Researcher: The target is a TIGR01244 family phosphatase, possibly a single domain: MDVKPLDDRLSVMAQPTEEDLERLAQQGYRTVISNRPRGEEDAQPDPERLKTKAEALGMCWKEIPVKPREYSQQDIDAFARALDDAPSPVVGFCRTGMRVTHLWALSKAPHWPLSELQASAEAAGYDLGPLREDLARQQA

The starting nanobody is: QLQLVESGGGLVQAGGSLRLSCTASGSVTRMGWFRQGPGKEREFVAYILVRFGATYYADSVKGRFTISRDNAKNTLYLQMNSLKSEDTAVYYCAASVSPRSYEHVWGKGTRVTVSS

The predicted pose of the binder on its target:
């Protein structure tokens, strides 16, 4: 299990197993956000089992499904509101963690320098280069 | 009102080392260093998350600078090694006081001059 902080509230990871959810709860995570659409792949762990497991462990479960690089302003705003309202700390996932990191960066761009966003994403293993113009538009 | 007090700036020869300190007067969620060189915009150098201890660096300083924090003293450090003339700047401590706040509180800065 590879969980990387992006900021003081949110960490990112790839698709978790049920066992990973136990470890996340033990590490003190209070909320799990999925950016992964249900049924995205045949081998995808059952989202309903993961939700049931997370809630049984006392964590909140939220879903904000998005396709790669298809982030509407509504999606960005919903993600920002979820981070503001959810019990902290929060872990977000999709297949690889990329979409979580993208939505996080877009949501923070109005208020954070791009260099800080890039440093956090790179430290977590994600590239914001493909989003450079999108991030600039959020800062305008 | 959160206050940040920097120290440790000075004149150092290229290739040398310097350690900056910043003490915060109250609780913070993250702390970091920014710098502003002559005629340049203020740029990110490094920061640390208080909760997770995770550290982040600008590409220009990776491998040369190390950020760390003493939680008991509420003090942030920047160890600067292998200094270059390009590192000459006023270095500012910055901090955030709330998980929801995106605003930085800034120190007054400490000058670092790297001579060849």
């Amino acid at each position: 299990m590879d969980v990387k902080p992006l900021d003081d509230r949110l960490s990112v990871m790839a698709q978790p197993t049920e066992e990973d959810l136990e470890r996340l709860a033990q590490q003190g995570y209070r909320t799990v956000i999925s950016n992964r659409p249900r049924g995205e792949e045949d081998a995808q762990p059952d989202p309903e089992r993961l939700k049931t497991k997370a809630e049984a462990l006392g964590m909140c479960w939220k879903e904000i499904p998005v396709k790669p690089r298809e982030y509407s302003q509504q999606d960005i705003d919903a993600f920002a509101r979820a981070l503001d309202d959810a019990p902290s700390p929060v872990v977000g996932f999709c297949r690889t963690g990329m979409r979580v990191t993208h939505l996080w960066a877009l949501s923070k761009a109005p208020h954070w320098p791009l260099s800080e966003l890039q440093a956090s994403a790179e430290a977590a293993g994600y590239d914001l280069g493909p989003l450079r113009e999108d991030l600039a538009r959020q800062q305008a | 009102q959160l206050q940040l007090v920097e120290s440790g700036g000075g004149l150092v020869q290229a290739g040398g080392s310097l350690r900056l300190s910043c003490t915060a007067s109250g609780s913070v969620t993250r702390m970091g260093w920014f710098r502003q060189g002559p005629g340049k915009e203020r740029e990110f150098v490094a920061y640390i998350l208080v909760r997770f201890g995770a550290t982040y660096y600008a590409d220009s300083v990776k491998g040369r600078f190390t950020i760390s924090r003493d939680n008991a003293k509420n003090t942030l450090y920047l160890q600067m090694n292998s200094l270059k003339s390009e590192d000459t700047a006023v270095y500012y401590c910055a901090a955030s006081v709330s998980p929801r706040s995106y605003e930085h509180v800034w120190g007054k800065g400490t000058r670092v001059t790297v001579s060849s």

How does it sit, numbering each chain sequentially rather than by an antibody scheme?

Modeller: Every structure and binding outcome here is computed, not measured. The binder's CDR1 and CDR2 loops meet the target loop from Pro5 to Arg9. Framework residues Phe34, Phe44 and Tyr56 lie against the target helix spanning Ser115 to Ala123, while CDR3 reaches target Arg9, Asp84 and Trp112. Each variant edits the best binder so far, the template, and is compared with it.

Researcher: In CDR1, Thr29 hydrogen-bonds to target Asp8, while Met31 makes no lasting contact. Would you expect Thr29Leu with Met31Gln to help engagement?

Modeller: Yes, it should help, and this becomes the template. Leu29 rests against target Asp8 without the hydrogen bond, and Gln31 has no stable partner. Binder Leu49 leaves that aspartate, while binder Arg100 gains a salt bridge to target Asp84, which may contribute. Neither edit can be credited alone.

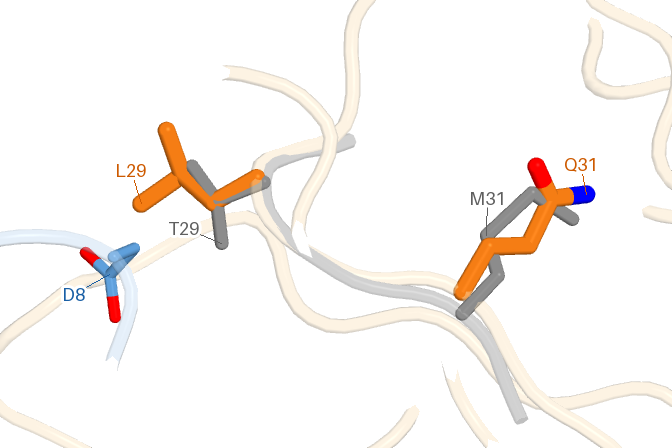
Thr29Leu and Met31Gln are shown with target Asp8, old side chains in gray, new in orange and target residues in blue. Throughout, dashed lines are the polar contacts of just the one model drawn; the discussion ignores those that don't recur across predictions.

Researcher: Phe52 in CDR2 touches target Pro5 and Asp8. Binder Tyr56 hydrogen-bonds to that proline's backbone and covers target Ala119, Ser120 and Ala123. Should I worry that Phe52Thr with Tyr56Leu might wreck binding?

Modeller: Yes, binding is predicted to worsen greatly, with no reliable placement for the binder. Removing both rings probably sacrifices too much packing surface.

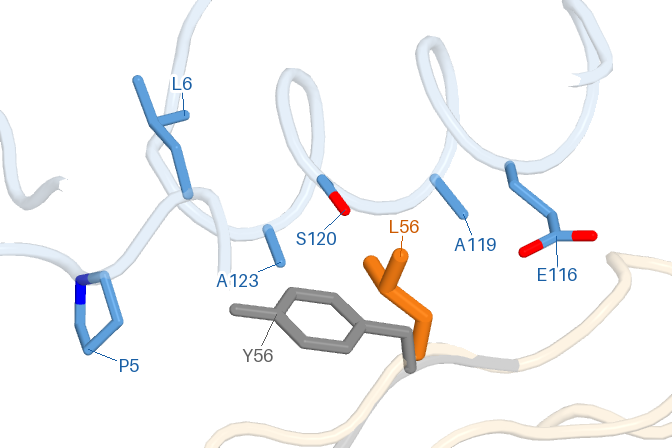
Tyr56Leu is overlaid on the template's pose near target Pro5, Ala119, Ser120 and Ala123.

Researcher: Arg51 in CDR2 hydrogen-bonds to the target's Asp8 backbone and Ser88, and leans on its Pro89. Tyr102 in CDR3 touches target His111, Trp112 and Pro113. True or false: Arg51Leu with Tyr102Ser binds less tightly.

Modeller: True, far less tightly in the prediction, which gives no trustworthy pose. Leucine cannot supply arginine's hydrogen bonds and serine lacks tyrosine's ring, so two anchors may go together.

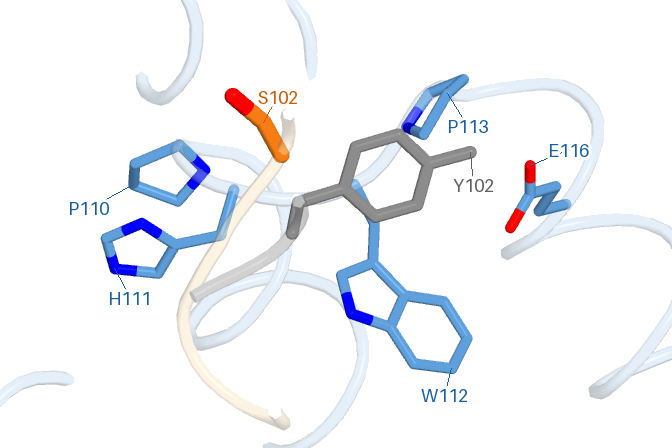
Tyr102Ser appears with target His111, Trp112 and Pro113.

Researcher: Arg30 in CDR1 lies against target Trp112 and pairs with target Glu116, while Pro99 in CDR3 touches target Arg9. Is Arg30Val with Pro99Asp an improvement or a regression?

Modeller: A large predicted regression, without a dependable bound arrangement. Losing the salt bridge and proline's restraint on the loop could both matter.

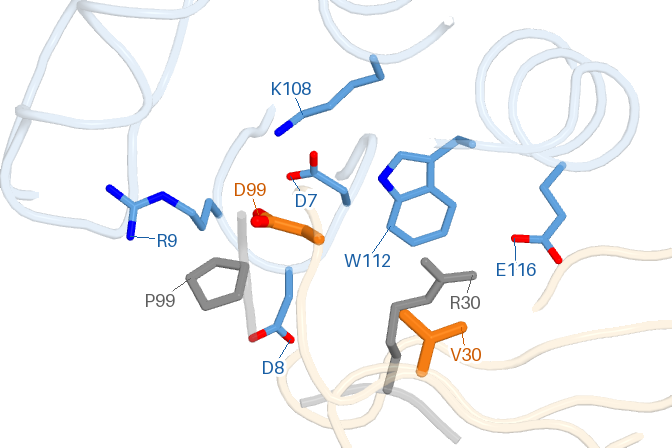
Pro99Asp and Arg30Val appear with target Arg9, Trp112 and Glu116.

Researcher: Binder Leu29 touches target Asp8, and binder Phe52 touches target Pro5 and Asp8. Does Leu29Ile with Phe52Tyr do anything to binding?

Modeller: Yes, it weakens predicted binding. Ile29 keeps its contact, but Tyr52 retains only target Pro5. Binder Arg51 loses its bond to target Ser88, and binder Ala54 leaves the proline. The added hydroxyl may nudge CDR2 aside, though either edit could be responsible.

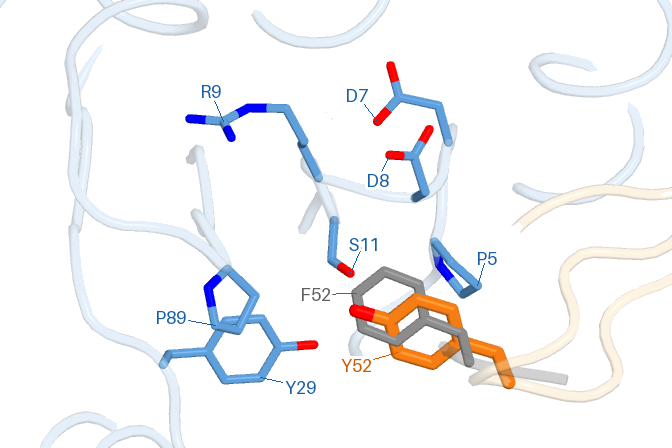
Phe52Tyr is shown among target Pro5, Asp8, Tyr29 and Pro89.

Researcher: With Phe52 on target Pro5 and Asp8, and Pro99 on target Arg9, would you expect Phe52Ile plus Pro99Glu to help?

Modeller: No, it should hinder engagement severely. Glu99 forms a salt bridge with target Arg9, but Ile52 loses target Asp8, and again binder Arg51 releases target Ser88 and binder Ala54 leaves target Pro5. The new charge pair, even with extra packing by binder Phe44 and Leu49, apparently cannot compensate.

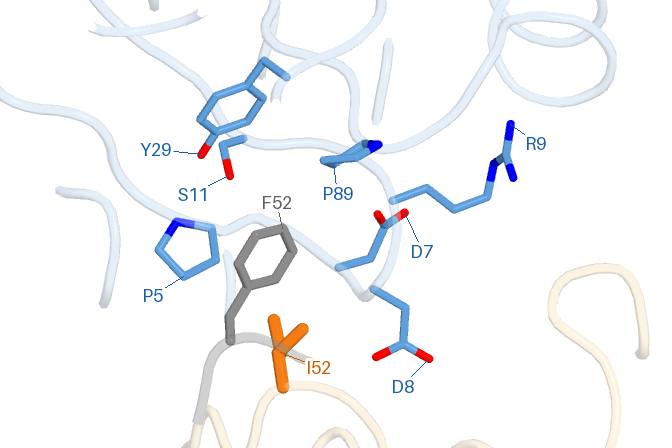
Phe52Ile is shown among target Pro5, Asp8 and Arg9.

Researcher: Arg100 in CDR3 forms a salt bridge with target Asp84, and binder Phe52 still meets target Pro5 and Asp8. I'm worried about Phe52Glu with Arg100His. Should I be?

Modeller: Yes, predicted binding falls sharply, and no convincing pose emerges. Glutamate would put negative charge near target Asp8, while mostly neutral histidine is unlikely to preserve the bridge.

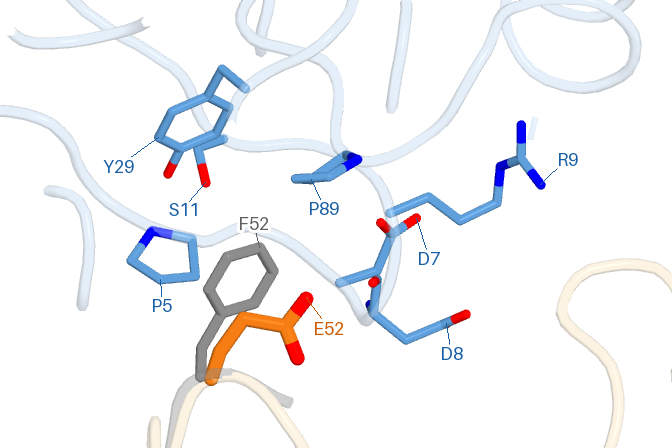
Phe52Glu is overlaid on the template's pose beside target Pro5, Asp7 and Asp8.

Researcher: Binder Leu29 rests on target Asp8, and Glu103 in CDR3 has no consistent partner. True or false: Leu29Thr with Glu103Asp binds less tightly.

Modeller: False; it is predicted to bind more tightly and becomes the template. Thr29 regains its hydrogen bond to target Asp8. Only Met31Gln and Glu103Asp now distinguish the binder from the start, so together they account for its advantage there, although direct contacts don't explain how.

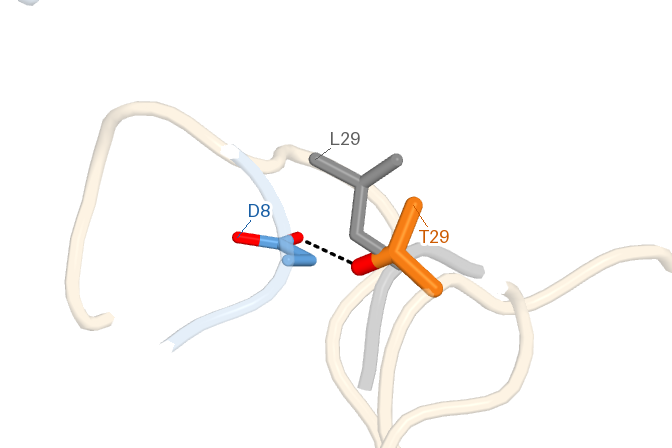
Leu29Thr appears beside target Asp8.

Researcher: Binder Pro99 touches target Arg9. Binder Tyr102 now covers target Trp112, Pro113 and Glu116, hydrogen-bonding to the last. Is Pro99Asn with Tyr102Thr an improvement or a regression?

Modeller: A regression in modelled binding. Asn99 touches target Asp7 through Arg9 and makes a backbone hydrogen bond to target Lys108, but Thr102 only grazes target His111. Binder His104 gains a bond to target Glu116, while binder Thr29 loses its hydrogen bond. The added polar contacts seem a poor exchange for the ring.

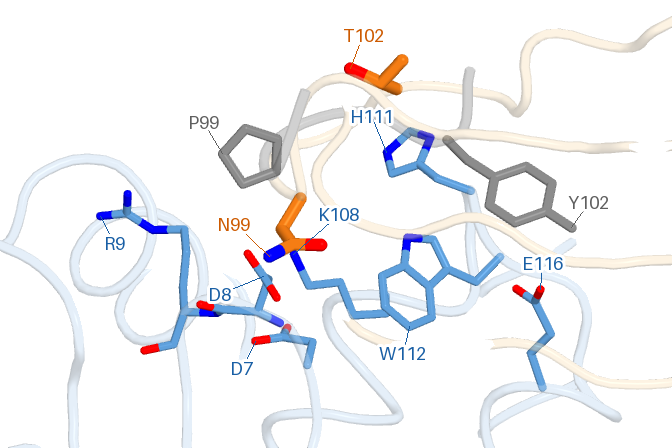
Pro99Asn and Tyr102Thr appear with target Arg9, Lys108, His111 and Trp112.

Researcher: Binder Arg51 links target Asp8, Ser88 and Pro89, while His104 in CDR3 has no persistent contact. Does Arg51Leu with His104Tyr change binding at all?

Modeller: Yes, computed binding is much weaker. Tyr104 hydrogen-bonds to target Glu116, but binder Tyr102 loses that residue and target Pro113. Leu51 merely brushes target Asp8. The tyrosines may compete for one partner, while leucine cannot tie the two target loops together.

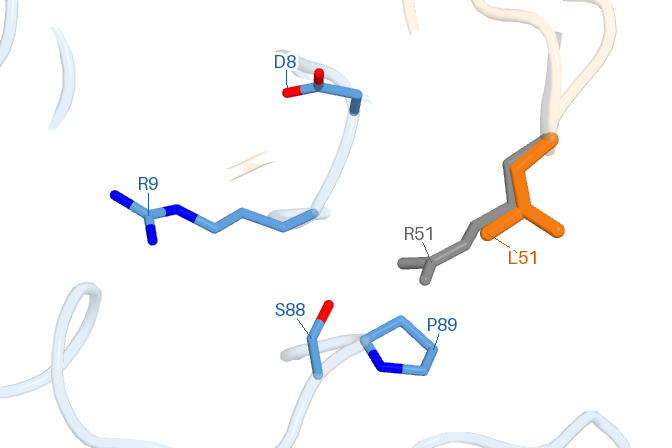
Arg51Leu is shown with target Asp8, Ser88 and Pro89.

Researcher: Binder Arg30 and Tyr102 both touch target Trp112, and the tyrosine also holds target Pro113 and Glu116. Would you expect Arg30Ile with Tyr102Leu to help?

Modeller: No, it should hinder engagement. The binder sits differently, with Ile30 on target Ser115, Glu116 and Ala119, and Leu102 among target Leu114, Gln118, Leu128, Arg132 and Leu135. The original pair may help set the orientation, which hydrophobic bulk alone doesn't preserve.

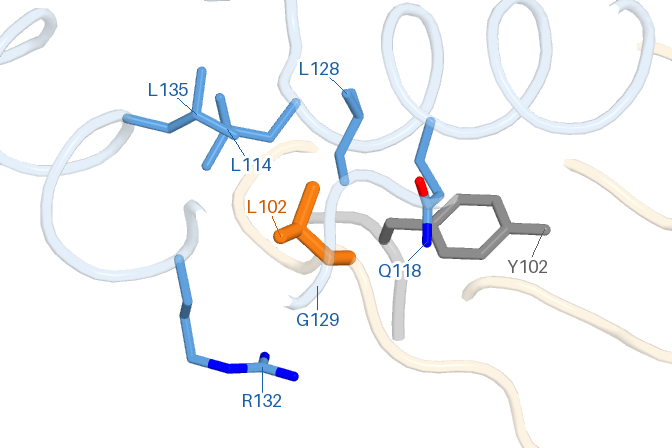
Tyr102Leu appears near target Leu114, Leu128 and Leu135, with the old binder overlaid on the new pose.

Researcher: Binder Thr29 hydrogen-bonds to target Asp8. Binder Tyr56 bonds to the target's Pro5 backbone and covers its Ala119, Ser120 and Ala123. Should I fear that Thr29Lys with Tyr56Ile wrecks binding?

Modeller: No, it is expected to enhance binding, and both edits enter the template. Lys29 lies against target Asp8, and Ile56 against target Ala119 and Ser120, with neither hydrogen bond retained. Lysine may suit the acidic loop even without a salt bridge, and isoleucine may fit the helix snugly, but their contributions can't be separated.

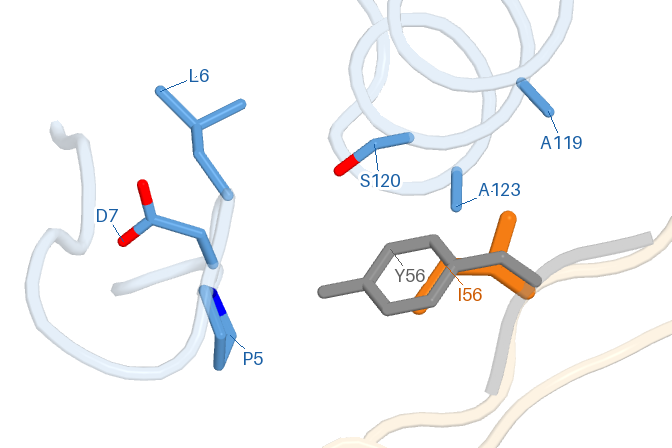
Tyr56Ile appears with target Pro5, Ala119, Ser120 and Ala123.

Researcher: Flanking CDR2, Tyr47 skims target Glu116 and Ser120, and Ile56 touches target Ala119 and Ser120. True or false: Tyr47Arg with Ile56Phe binds less tightly.

Modeller: True, by a wide predicted margin. Arg47 touches target Trp112, forms a salt bridge with target Glu116 and hydrogen-bonds to target Ser120, while Phe56 adds target Ala123. Yet binder Tyr102 loses target Pro113 and Glu116, so arginine may displace a more valuable interaction.

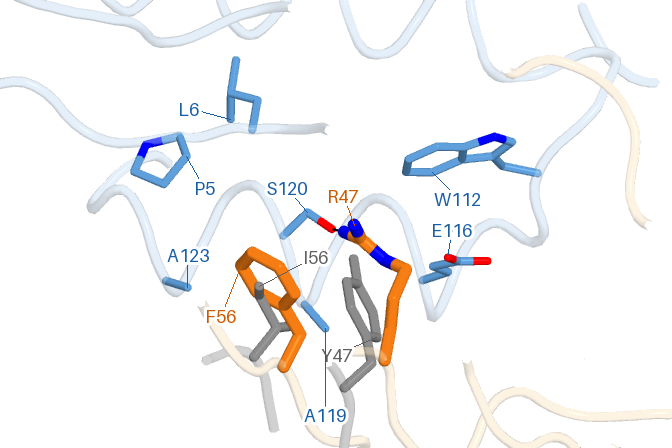
Ile56Phe and Tyr47Arg appear with target Trp112, Glu116, Ser120 and Ala123.

Researcher: Binder Arg51 still holds target Asp8, Ser88 and Pro89, and binder Tyr102 holds target Trp112, Pro113 and Glu116. Is Arg51Thr with Tyr102Lys an improvement or a regression?

Modeller: A steep computed regression, leaving the pose uncertain. Threonine is probably too short to span the loops, and lysine, though complementary to glutamate, offers no flat packing surface.

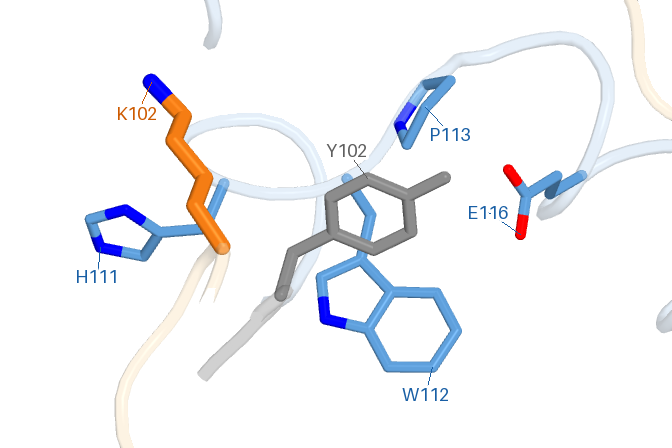
Tyr102Lys is overlaid on the template's pose near target Trp112, Pro113 and Glu116.

Researcher: Binder Phe52 now touches target Pro5, Asp8 and Tyr29, while binder Tyr102 remains on target Trp112, Pro113 and Glu116. Does Phe52Leu with Tyr102Asp affect binding?

Modeller: Yes, it greatly weakens modelled binding, and the binder finds no clear seat. Both rings are gone, and aspartate may be repelled by target Glu116.

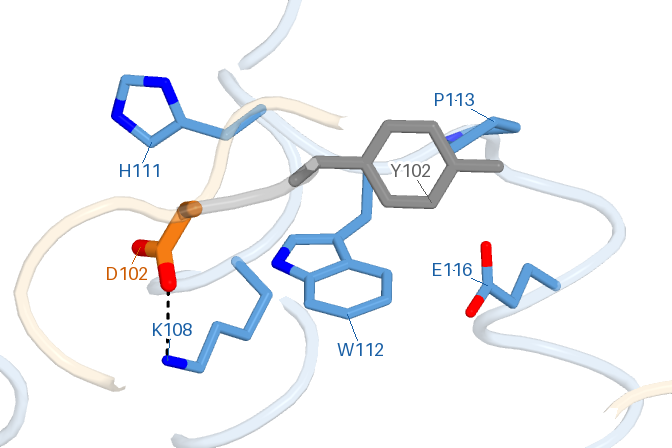
Tyr102Asp is shown with target Trp112, Pro113 and Glu116.

Researcher: In CDR2, Leu49 touches target Asp7, and Arg51 reaches target Asp8, Ser88 and Pro89. Would you expect Leu49Ile with Arg51Asn to help?

Modeller: No, it should hinder engagement badly, and no credible pose results. Asparagine can hydrogen-bond but probably lacks arginine's reach, and isoleucine's branching might also disturb the loop.

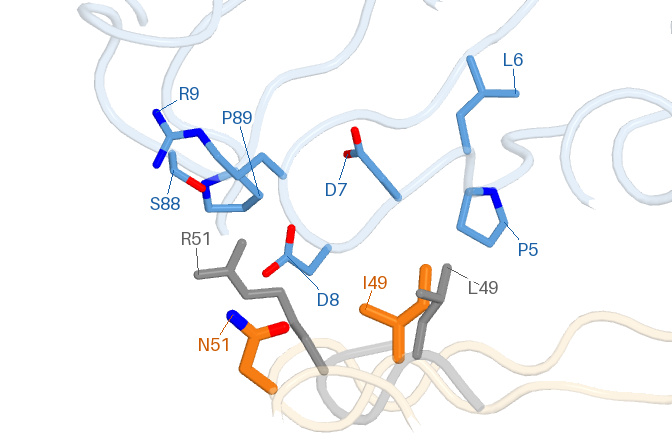
Leu49Ile and Arg51Asn appear with target Asp7, Asp8, Ser88 and Pro89.

Researcher: Which design ranks best overall?

Modeller: The one carrying Thr29Lys, Met31Gln, Tyr56Ile and Glu103Asp, with a confidently modelled interface and far better predicted binding than the start: QLQLVESGGGLVQAGGSLRLSCTASGSVKRQGWFRQGPGKEREFVAYILVRFGATIYADSVKGRFTISRDNAKNTLYLQMNSLKSEDTAVYYCAASVSPRSYDHVWGKGTRVTVSS

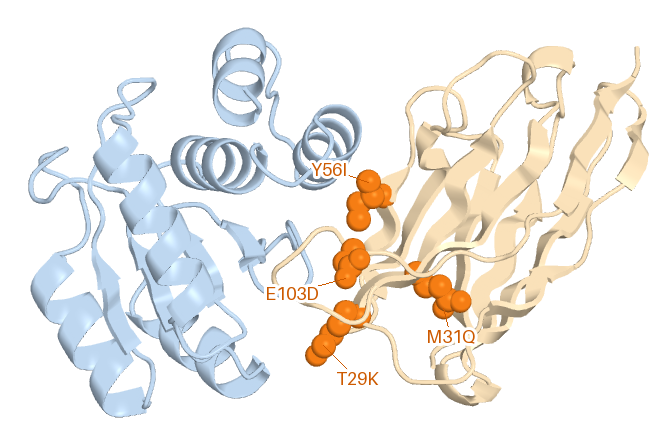
The final complex shows the target in pale blue and the binder in pale orange, with side chains that differ from the start as orange spheres.

Researcher: What does this target want from a binder?

Modeller: The predictions favor a long hydrogen-bond donor, binder Arg51, linking the target's Asp8 backbone and Ser88; a plain aromatic ring, binder Phe52, against target Pro5, Asp8 and Tyr29; and a ring with a hydroxyl, binder Tyr102, covering target Trp112 and Pro113 while bonding to target Glu116. Every variant altering one of these fares worse, though always alongside another edit.

Around them, the favored binder has positive Lys29 and Arg30 near target Asp8 and Glu116, hydrophobic Phe34, Phe44 and Ile56 along the helix, and Pro99 and Arg100 by target Arg9 and Asp84. The predictions argue against acidic side chains at binder positions 52 and 102, and against crowding that tyrosine away from target Glu116. A new salt bridge or hydrogen bond seems not to repay disturbing these anchors.